# Nanobody variants against nucleoid-associated protein HG443_002630

The target was nucleoid-associated protein HG443_002630 from Candidatus Saccharibacteria.

Target sequence: MAGFKDQMAMMQKLRKAQKELANELVEVEAGDGAVVIQFSGELKVVDVKIDPELIDLDNKAQLEGWIKSAIRDGLKAAQEVATEKMKPLMGGLGGMMGM

Starting nanobody, numbered sequentially rather than by an antibody scheme: QWQLVESGGGLVQAGGSLRLSCTASGRISSSYAMGWYRQTAGNEREWVAYIFSDGDTLYADSVKGRFTISRDNAKNTVYLQMNSLKPEDTAVYYCAALDLLKALLTGDFGYVSWGQGTPVTVSS

Computed backbone of the complex, before any changes:
Amino acid sequence: MAGFKDQMAMMQKLRKAQKELANELVEVEAGDGAVVIQFSGELKVVDVKIDPELIDLDNKAQLEGWIKSAIRDGLKAAQEVATEKMKPLMGGLGGMMGM
Amino acid sequence: QWQLVESGGGLVQAGGSLRLSCTASGRISSSYAMGWYRQTAGNEREWVAYIFSDGDTLYADSVKGRFTISRDNAKNTVYLQMNSLKPEDTAVYYCAALDLLKALLTGDFGYVSWGQGTPVTVSS
């Protein structure tokens, strides 16, 4: 019975971590603010802003490079947020994941 | 899908040291924790140590101060340095990769990838 209560408490902590991840906002930028993208911790794109005063439409490759960099950085940052949410739970989860 | 290959197990006297290695065949994203588990006959696997993408580590109480987990990202390799070994450390040691983002997104902890295991025997 103690093992069952421990598993239930861990599942509640995991559901809390899932909700916190969904509410996390990750903002990344490229080109000194020319491209700004917001992600949620769940990797949903929340917002994209492009500053027309900082881009050169005759240099499409530069804009595409900035967008690629912002997306890459945002995905990495969201992965890091997930790691931070999970770190305090890993001792308890280790027993469950070994099963 | 990438694979985990452990090495470095063997027979060692109590008080001795061993270094286990685990090499991943593919890229390990920053959402993964890498770790070591161990298993004795008739028992479930127990976690030993984790290392996270930012370099933070976590150890089970039974090994704290004696074992050190580390990683070399250039080689896609995780190490477990085991010092001051005791007979109770005898087990098959498994490398594990845990996708923490996918676990959080789905609530499914089946996203643990395992190596084949490397046996460690510590004699008196």
């Amino acid at each position: 019975m103690a093992g069952f209560k421990d598993q239930m408490a861990m599942m509640q902590k995991l559901r809390k971590a899932q909700k916190e991840l969904a509410n996390e906002l990750v903002e990344v930028e490229a080109g000194d603010g020319a491209v700004v993208i917001q992600f949620s911790g769940e990797l949903k794109v929340v917002d994209v802003k492009i500053d027309p005063e900082l881009i050169d439409l005759d240099n499409k490759a530069q804009l595409e490079g900035w967008i690629k960099s912002a997306i890459r950085d945002g995905l990495k940052a969201a992965q890091e947020v997930a790691t931070e949410k999970m770190k305090p739970l890993m001792g308890g989860l280790g027993g469950m994941m070994g099963m | 899908q990438w694979q985990l290959v452990e090495s470095g197990g063997g027979l060692v006297q109590a008080g001795g040291s061993l270094r286990l290695s685990c090499t991943a065949s593919g890229r390990i994203s920053s959402s993964y924790a890498m770790g070591w588990y161990r298993q004795t006959a008739g028992n479930e696997r127990e976690w030993v140590a984790y290392i996270f993408s930012d370099g933070d580590t976590l150890y089970a109480d039974s090994v704290k101060g004696r074992f050190t987990i580390s990683r070399d990202n250039a080689k896609n390799t995780v190490y477990l340095q085991m010092n001051s070994l005791k007979p109770e450390d005898t087990a098959v040691y498994y490398c594990a990769a845990l996708d923490l983002l996918k676990a959080l997104l789905t609530g499914d902890f089946g996203y643990v990838s395992w190596g084949q295991g490397t046996p460690v025997t510590v004699s008196s």

All complexes were computer models, so both structures and binding outcomes are predictions, not measurements.

## L101V

For L101V, the model expected binding to rise. In the binder's CDR3, Leu101 had rested against target Leu43, Gln79 and Ala82, and the shorter valine gave up Leu43. Elsewhere, binder Phe109 reached target Met97, while binder Ser30 lost its hydrogen bonds and Ser31 its packing. These changes did not readily explain the gain. Val101 was carried forward.

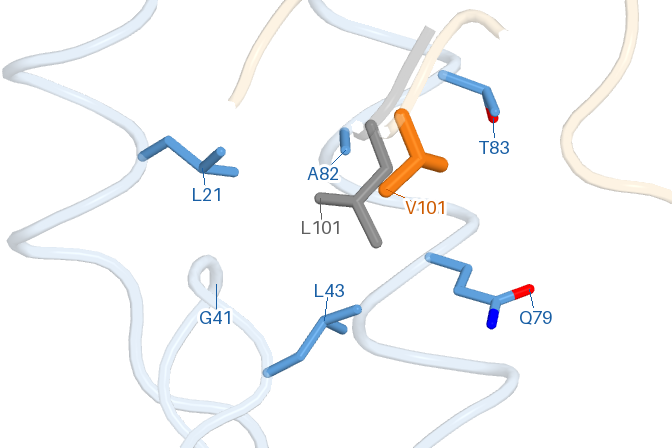
L101V, with the old side chain gray, the new one orange, and target residues including Leu43, Gln79 and Ala82 blue. Dashes in these pictures mark polar contacts in a single prediction; the discussion ignores those that don't recur across predictions.

## D56G+L105T

Given D56G+L105T, predicted binding was greatly diminished, and the nanobody could not be placed reliably. Binder Asp56 had formed a salt bridge with target Lys87, and binder Leu105 had lain against target Glu42. Removing the charge, shrinking the nonpolar side chain, or both could have been responsible. Neither mutation was kept.

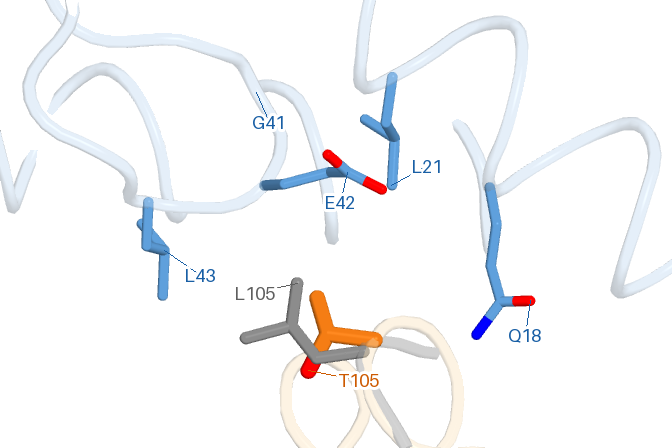
The L105T site, near target Gln18, Glu42 and Leu43.

## D54S

Under D54S, modelled binding was worse, so Asp54 stayed. In CDR2, serine replaced a salt bridge to target Lys87 with a hydrogen bond. It also removed a negative charge near target Glu84, but the attraction to lysine apparently mattered more than that repulsion.

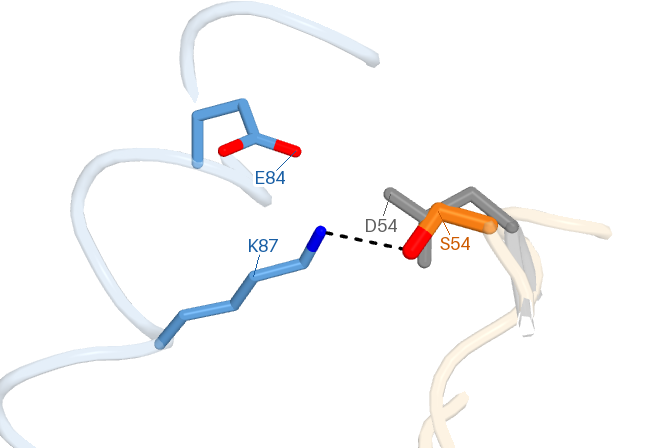
D54S beside target Glu84 and Lys87.

## G107L

The prediction for G107L was an improvement. Binder Gly107 had only grazed target Leu14 and Gln18, whereas leucine settled against both and against Arg15, probably burying helix surface that glycine left open. Binder Leu105 also gained a backbone hydrogen bond to target Gln18. Leu107 joined Val101 in the running best.

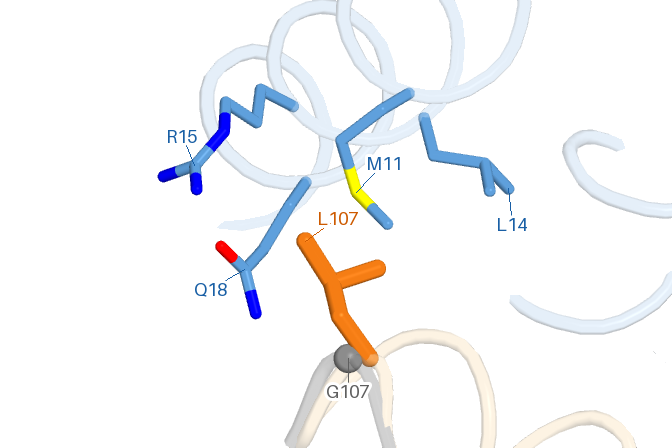
G107L with target Leu14, Arg15 and Gln18.

## F52Y

Introduced into this binder, F52Y was predicted to be a neutral change. Either ring at this CDR2 position lay against target Lys87 and Met90, so the added hydroxyl seemed to contribute little. Phe52 was retained.

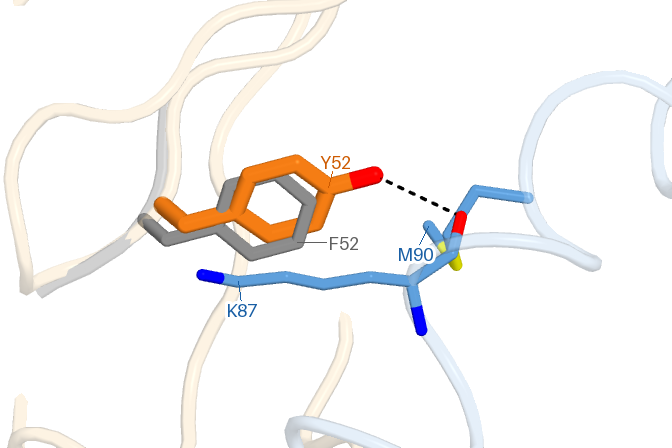
F52Y beside target Lys87 and Met90.

## L107Q

For L107Q, the model expected binding to fall sharply. Glutamine hydrogen-bonded to target Gln18 and the backbone of Leu14, but lost leucine's contact with Arg15. A polar group must shed water to enter an interface, and the new bonds may not have repaid that cost. Leu107 stayed.

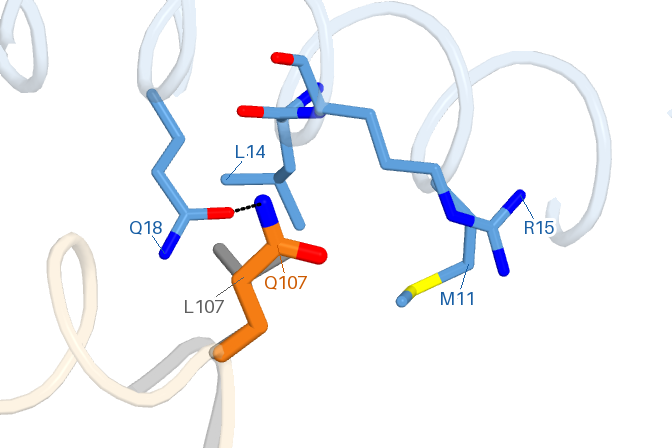
L107Q with target Leu14, Arg15 and Gln18.

## F52Y+T106L

Given F52Y+T106L, the model expected diminished binding, and the pair was dropped. Binder Tyr52 added a hydrogen bond to the backbone of target Lys87, while binder residue 106 only brushed target Gln18 before and after. Since F52Y alone had been neutral, T106L was the likelier cause, though the contacts did not show why.

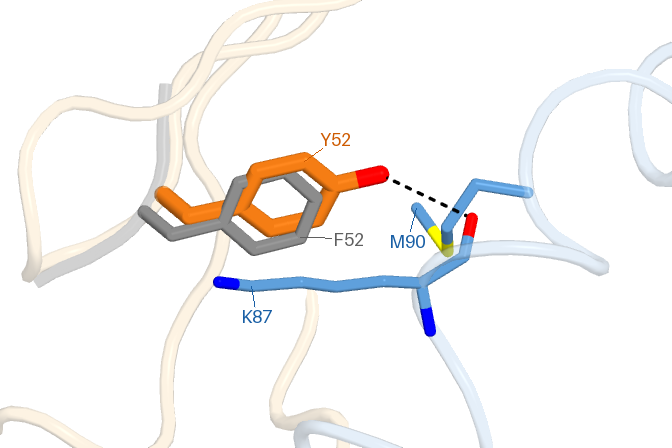
The F52Y mutation of this pair, with target Lys87 and Met90.

## S31T+V112T

Under S31T+V112T, computed binding was better. In CDR1, Ser31 had hardly reached target Gln79 and Thr83, but threonine, with its extra methyl group, sat against Gln79. Binder Thr112 kept valine's contact with target Met97, and framework Trp114 gained target Met99. Neither mutation could be credited alone, and both entered the running best.

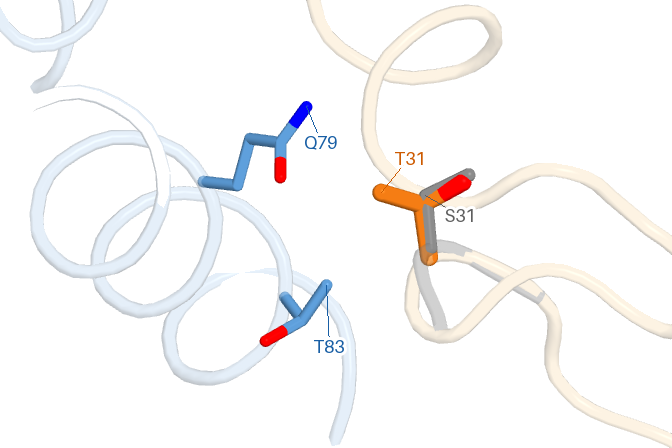
S31T beside target Gln79 and Thr83.

## T31Q

The prediction for T31Q was a setback. Glutamine gave up threonine's close fit against target Gln79, and binder Phe109 and Trp114 lost target Met96 and Met97, respectively. A compact, branched side chain seemed to suit this spot better than a long, flexible one, and Thr31 remained.

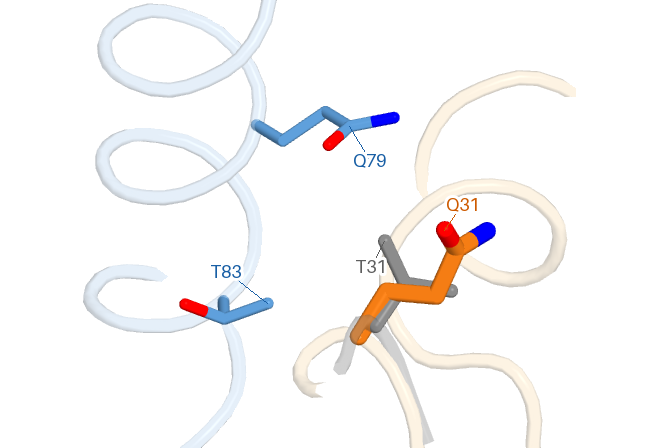
T31Q beside target Gln79 and Thr83.

## F52D

Introduced into the running best, F52D was a large setback for predicted binding. Aspartate formed a salt bridge with target Lys87 but lost the ring's contact with Met90. Uncovering that methionine was probably costly, as perhaps was another negative charge beside binder Asp54 and Asp56. Phe52 was kept.

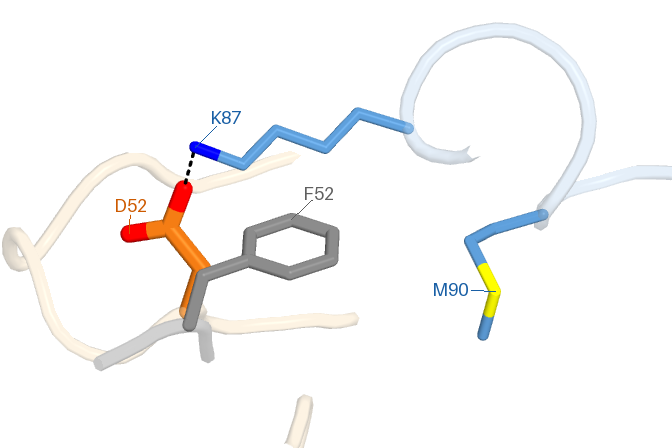
F52D with target Lys87 and Met90.

## L105I

For L105I, the model expected binding to hold. Like leucine, isoleucine touched target Glu42 and made a backbone hydrogen bond to target Gln18. Neighbouring binder Leu104 lost its own bond to Gln18 but reached target Lys85, apparently an even trade. The running best kept Leu105.

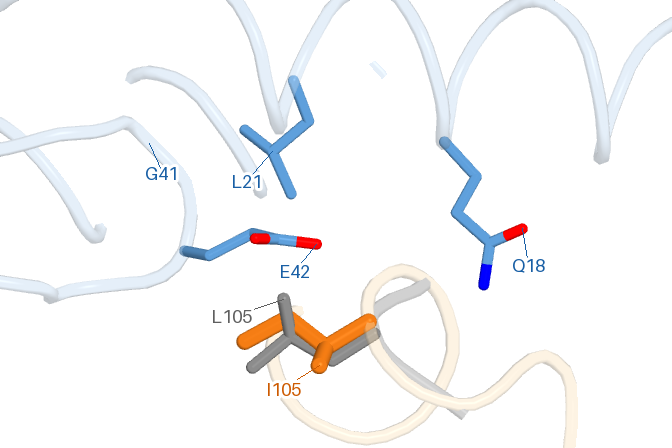
L105I near target Gln18 and Glu42.

## L107G+T112V

Given L107G+T112V, the model expected much weaker binding. Without a side chain, binder residue 107 let go of target Leu14 and Arg15 and scarcely met Gln18, and binder Leu105 lost its backbone hydrogen bond. Binder Val112 still touched target Met97. The earlier gain from G107L alone pointed to the missing leucine, although T112V may have contributed. Both were discarded.

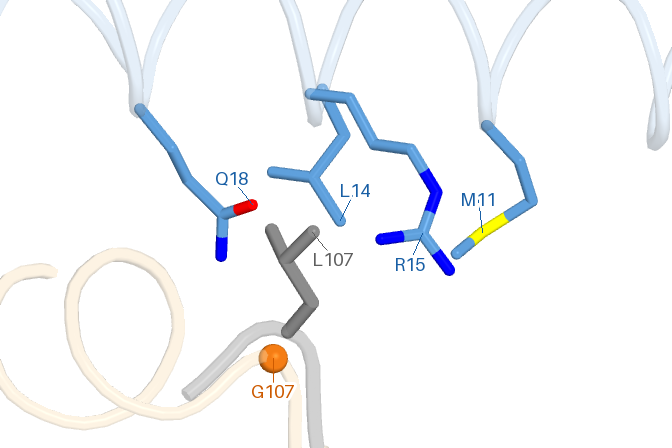
L107G with target Leu14, Arg15 and Gln18.

## T31G+F109P

Under T31G+F109P, modelled binding was far worse, and neither mutation was kept. Binder Gly31 only skimmed target Gln79 and Thr83. Binder Phe109 had spanned target Leu14, Leu93, Met96 and Met97, whereas proline reached just the methionines and may have constrained the loop. The two effects could not be separated.

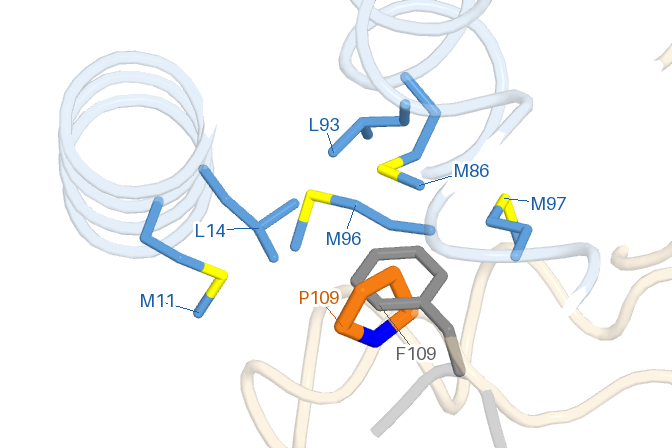
F109P among target Leu14, Leu93, Met96 and Met97.

## L107Q+F109W

The prediction for L107Q+F109W was a large setback. Binder Gln107 touched and hydrogen-bonded to target Gln18 but lost Leu14 and Arg15, while the bulkier binder Trp109 retained only target Leu93. L107Q had already fared very poorly alone, so this rejected pair revealed little about the cost of tryptophan.

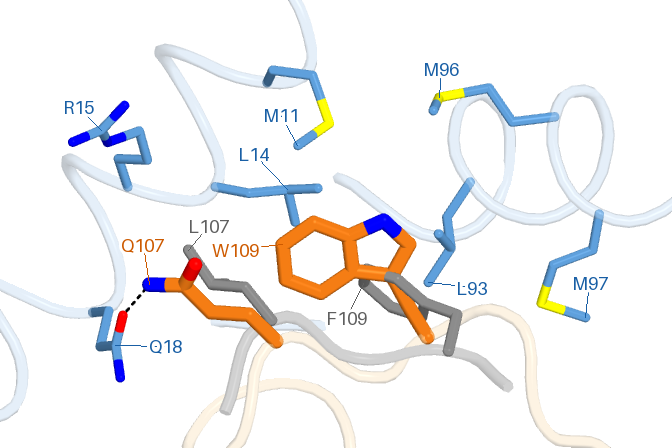
L107Q+F109W with target Leu14, Gln18, Leu93 and Met97.

## T106N+L107W

Introduced together, T106N+L107W were predicted to set binding far back. Binder Asn106 had no lasting contact, while Trp107 kept leucine's partners, added target Met11 and hydrogen-bonded to target Gln18. However, binder Tyr37 and Thr112 lost target Met97, and binder Val101 lost target Ala82. The large ring may have shifted the nanobody, though Asn106 could also have altered the loop. Neither was adopted.

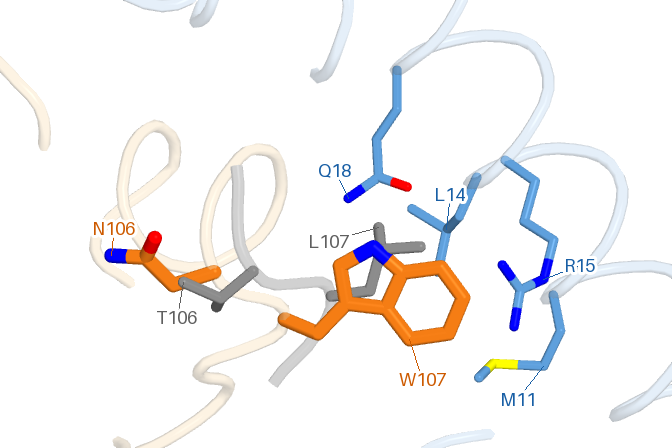
T106N+L107W with target Met11, Leu14, Arg15 and Gln18.

## F52Y on the Thr31 and Thr112 background

For F52Y in this later background, the model again expected binding to hold. Tyrosine stayed against target Lys87 and Met90 and hydrogen-bonded to the lysine's backbone, while binder Asp56 lost its packing against that lysine. The extra bond brought no evident net benefit, and Phe52 remained.

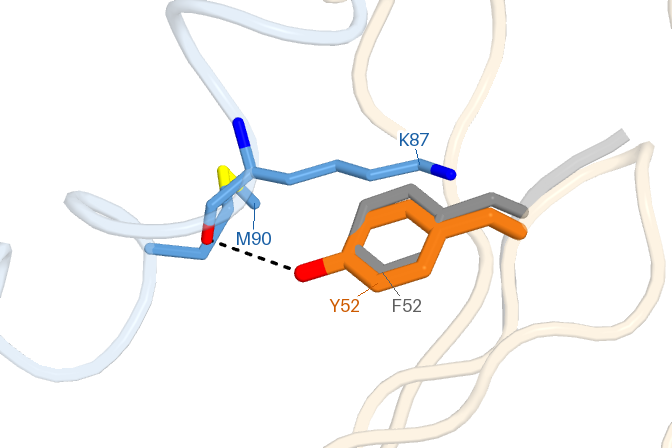
F52Y next to target Lys87 and Met90.

## F52W+F109Y

Given F52W+F109Y, computed binding was greatly diminished. Binder Trp52 kept target Lys87 and Met90, but binder Tyr109 lost target Leu14, and framework contacts rearranged near the target's C-terminus. A hydroxyl may have suited the nonpolar patch poorly, or tryptophan may have been too bulky. The running best was unchanged.

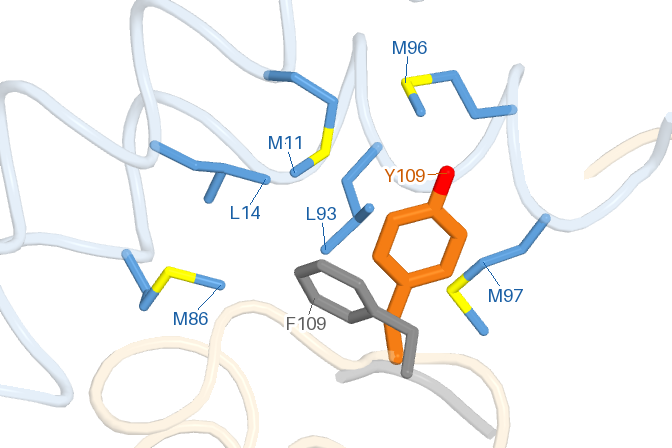
F109Y among target Leu14, Leu93, Met96 and Met97.

## L104N

Under L104N, predicted binding was far worse, and no dependable arrangement of the complex emerged. Binder Leu104 had nestled between target helices, against Ala17, Gln18, Leu21, Ala82 and Met86. Asparagine, similar in shape but polar, probably could not anchor this largely hydrophobic pocket. Leu104 was retained.

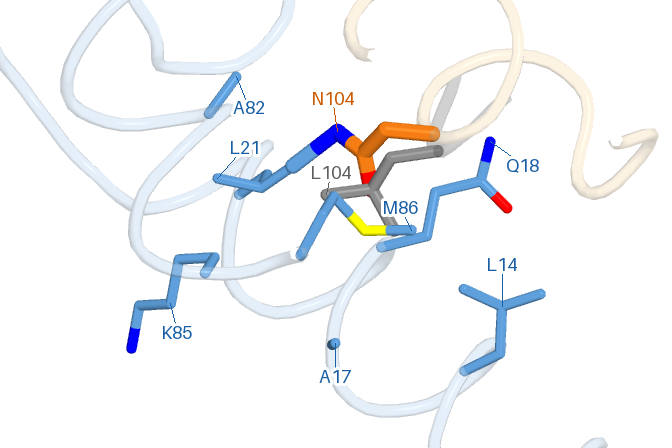
The L104N site, with target Ala17, Gln18, Leu21, Ala82 and Met86.

## The overall best and what the predictions favored

The best design carried L101V+G107L+S31T+V112T. Its interface was modelled with confidence, and its predicted binding was far better than that of the start.

Final sequence: QWQLVESGGGLVQAGGSLRLSCTASGRISSTYAMGWYRQTAGNEREWVAYIFSDGDTLYADSVKGRFTISRDNAKNTVYLQMNSLKPEDTAVYYCAALDLVKALLTLDFGYTSWGQGTPVTVSS

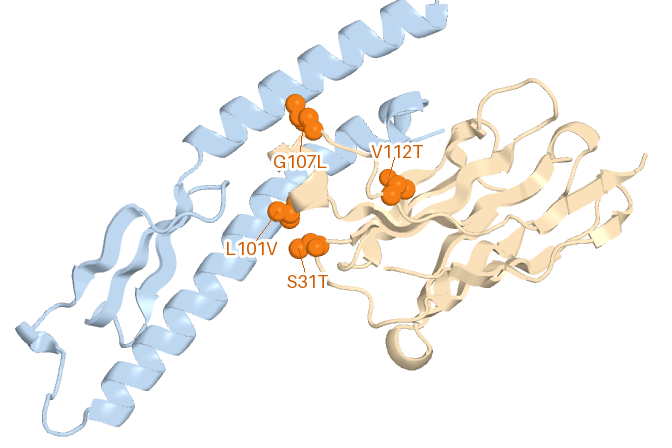
The final complex, with the target pale blue, the binder pale orange and side chains that differ from the start as orange spheres.

The predictions favored a hydrophobic CDR3 laid across the target's helices. The clearest cases were binder Leu104, in the pocket by target Leu21 and Met86, and binder Leu107, along target Leu14, Arg15 and Gln18. In the binder, valine outperformed leucine at 101, and 105 accepted leucine or isoleucine. Every variant lacking Phe109 fared far worse, though each carried a second mutation.

In CDR2, the models favored phenylalanine or tyrosine at 52, over target Met90, and aspartate at 54, facing target Lys87. Binder Asp56 shared that lysine but was never changed alone. In CDR1, threonine at 31 suited target Gln79 better than glutamine did.

The predictions argued against polar amides at binder positions 104 and 107, glycine at 107, aspartate at 52 and probably leucine at 106. In these models, a new hydrogen bond or salt bridge did not make up for lost nonpolar packing.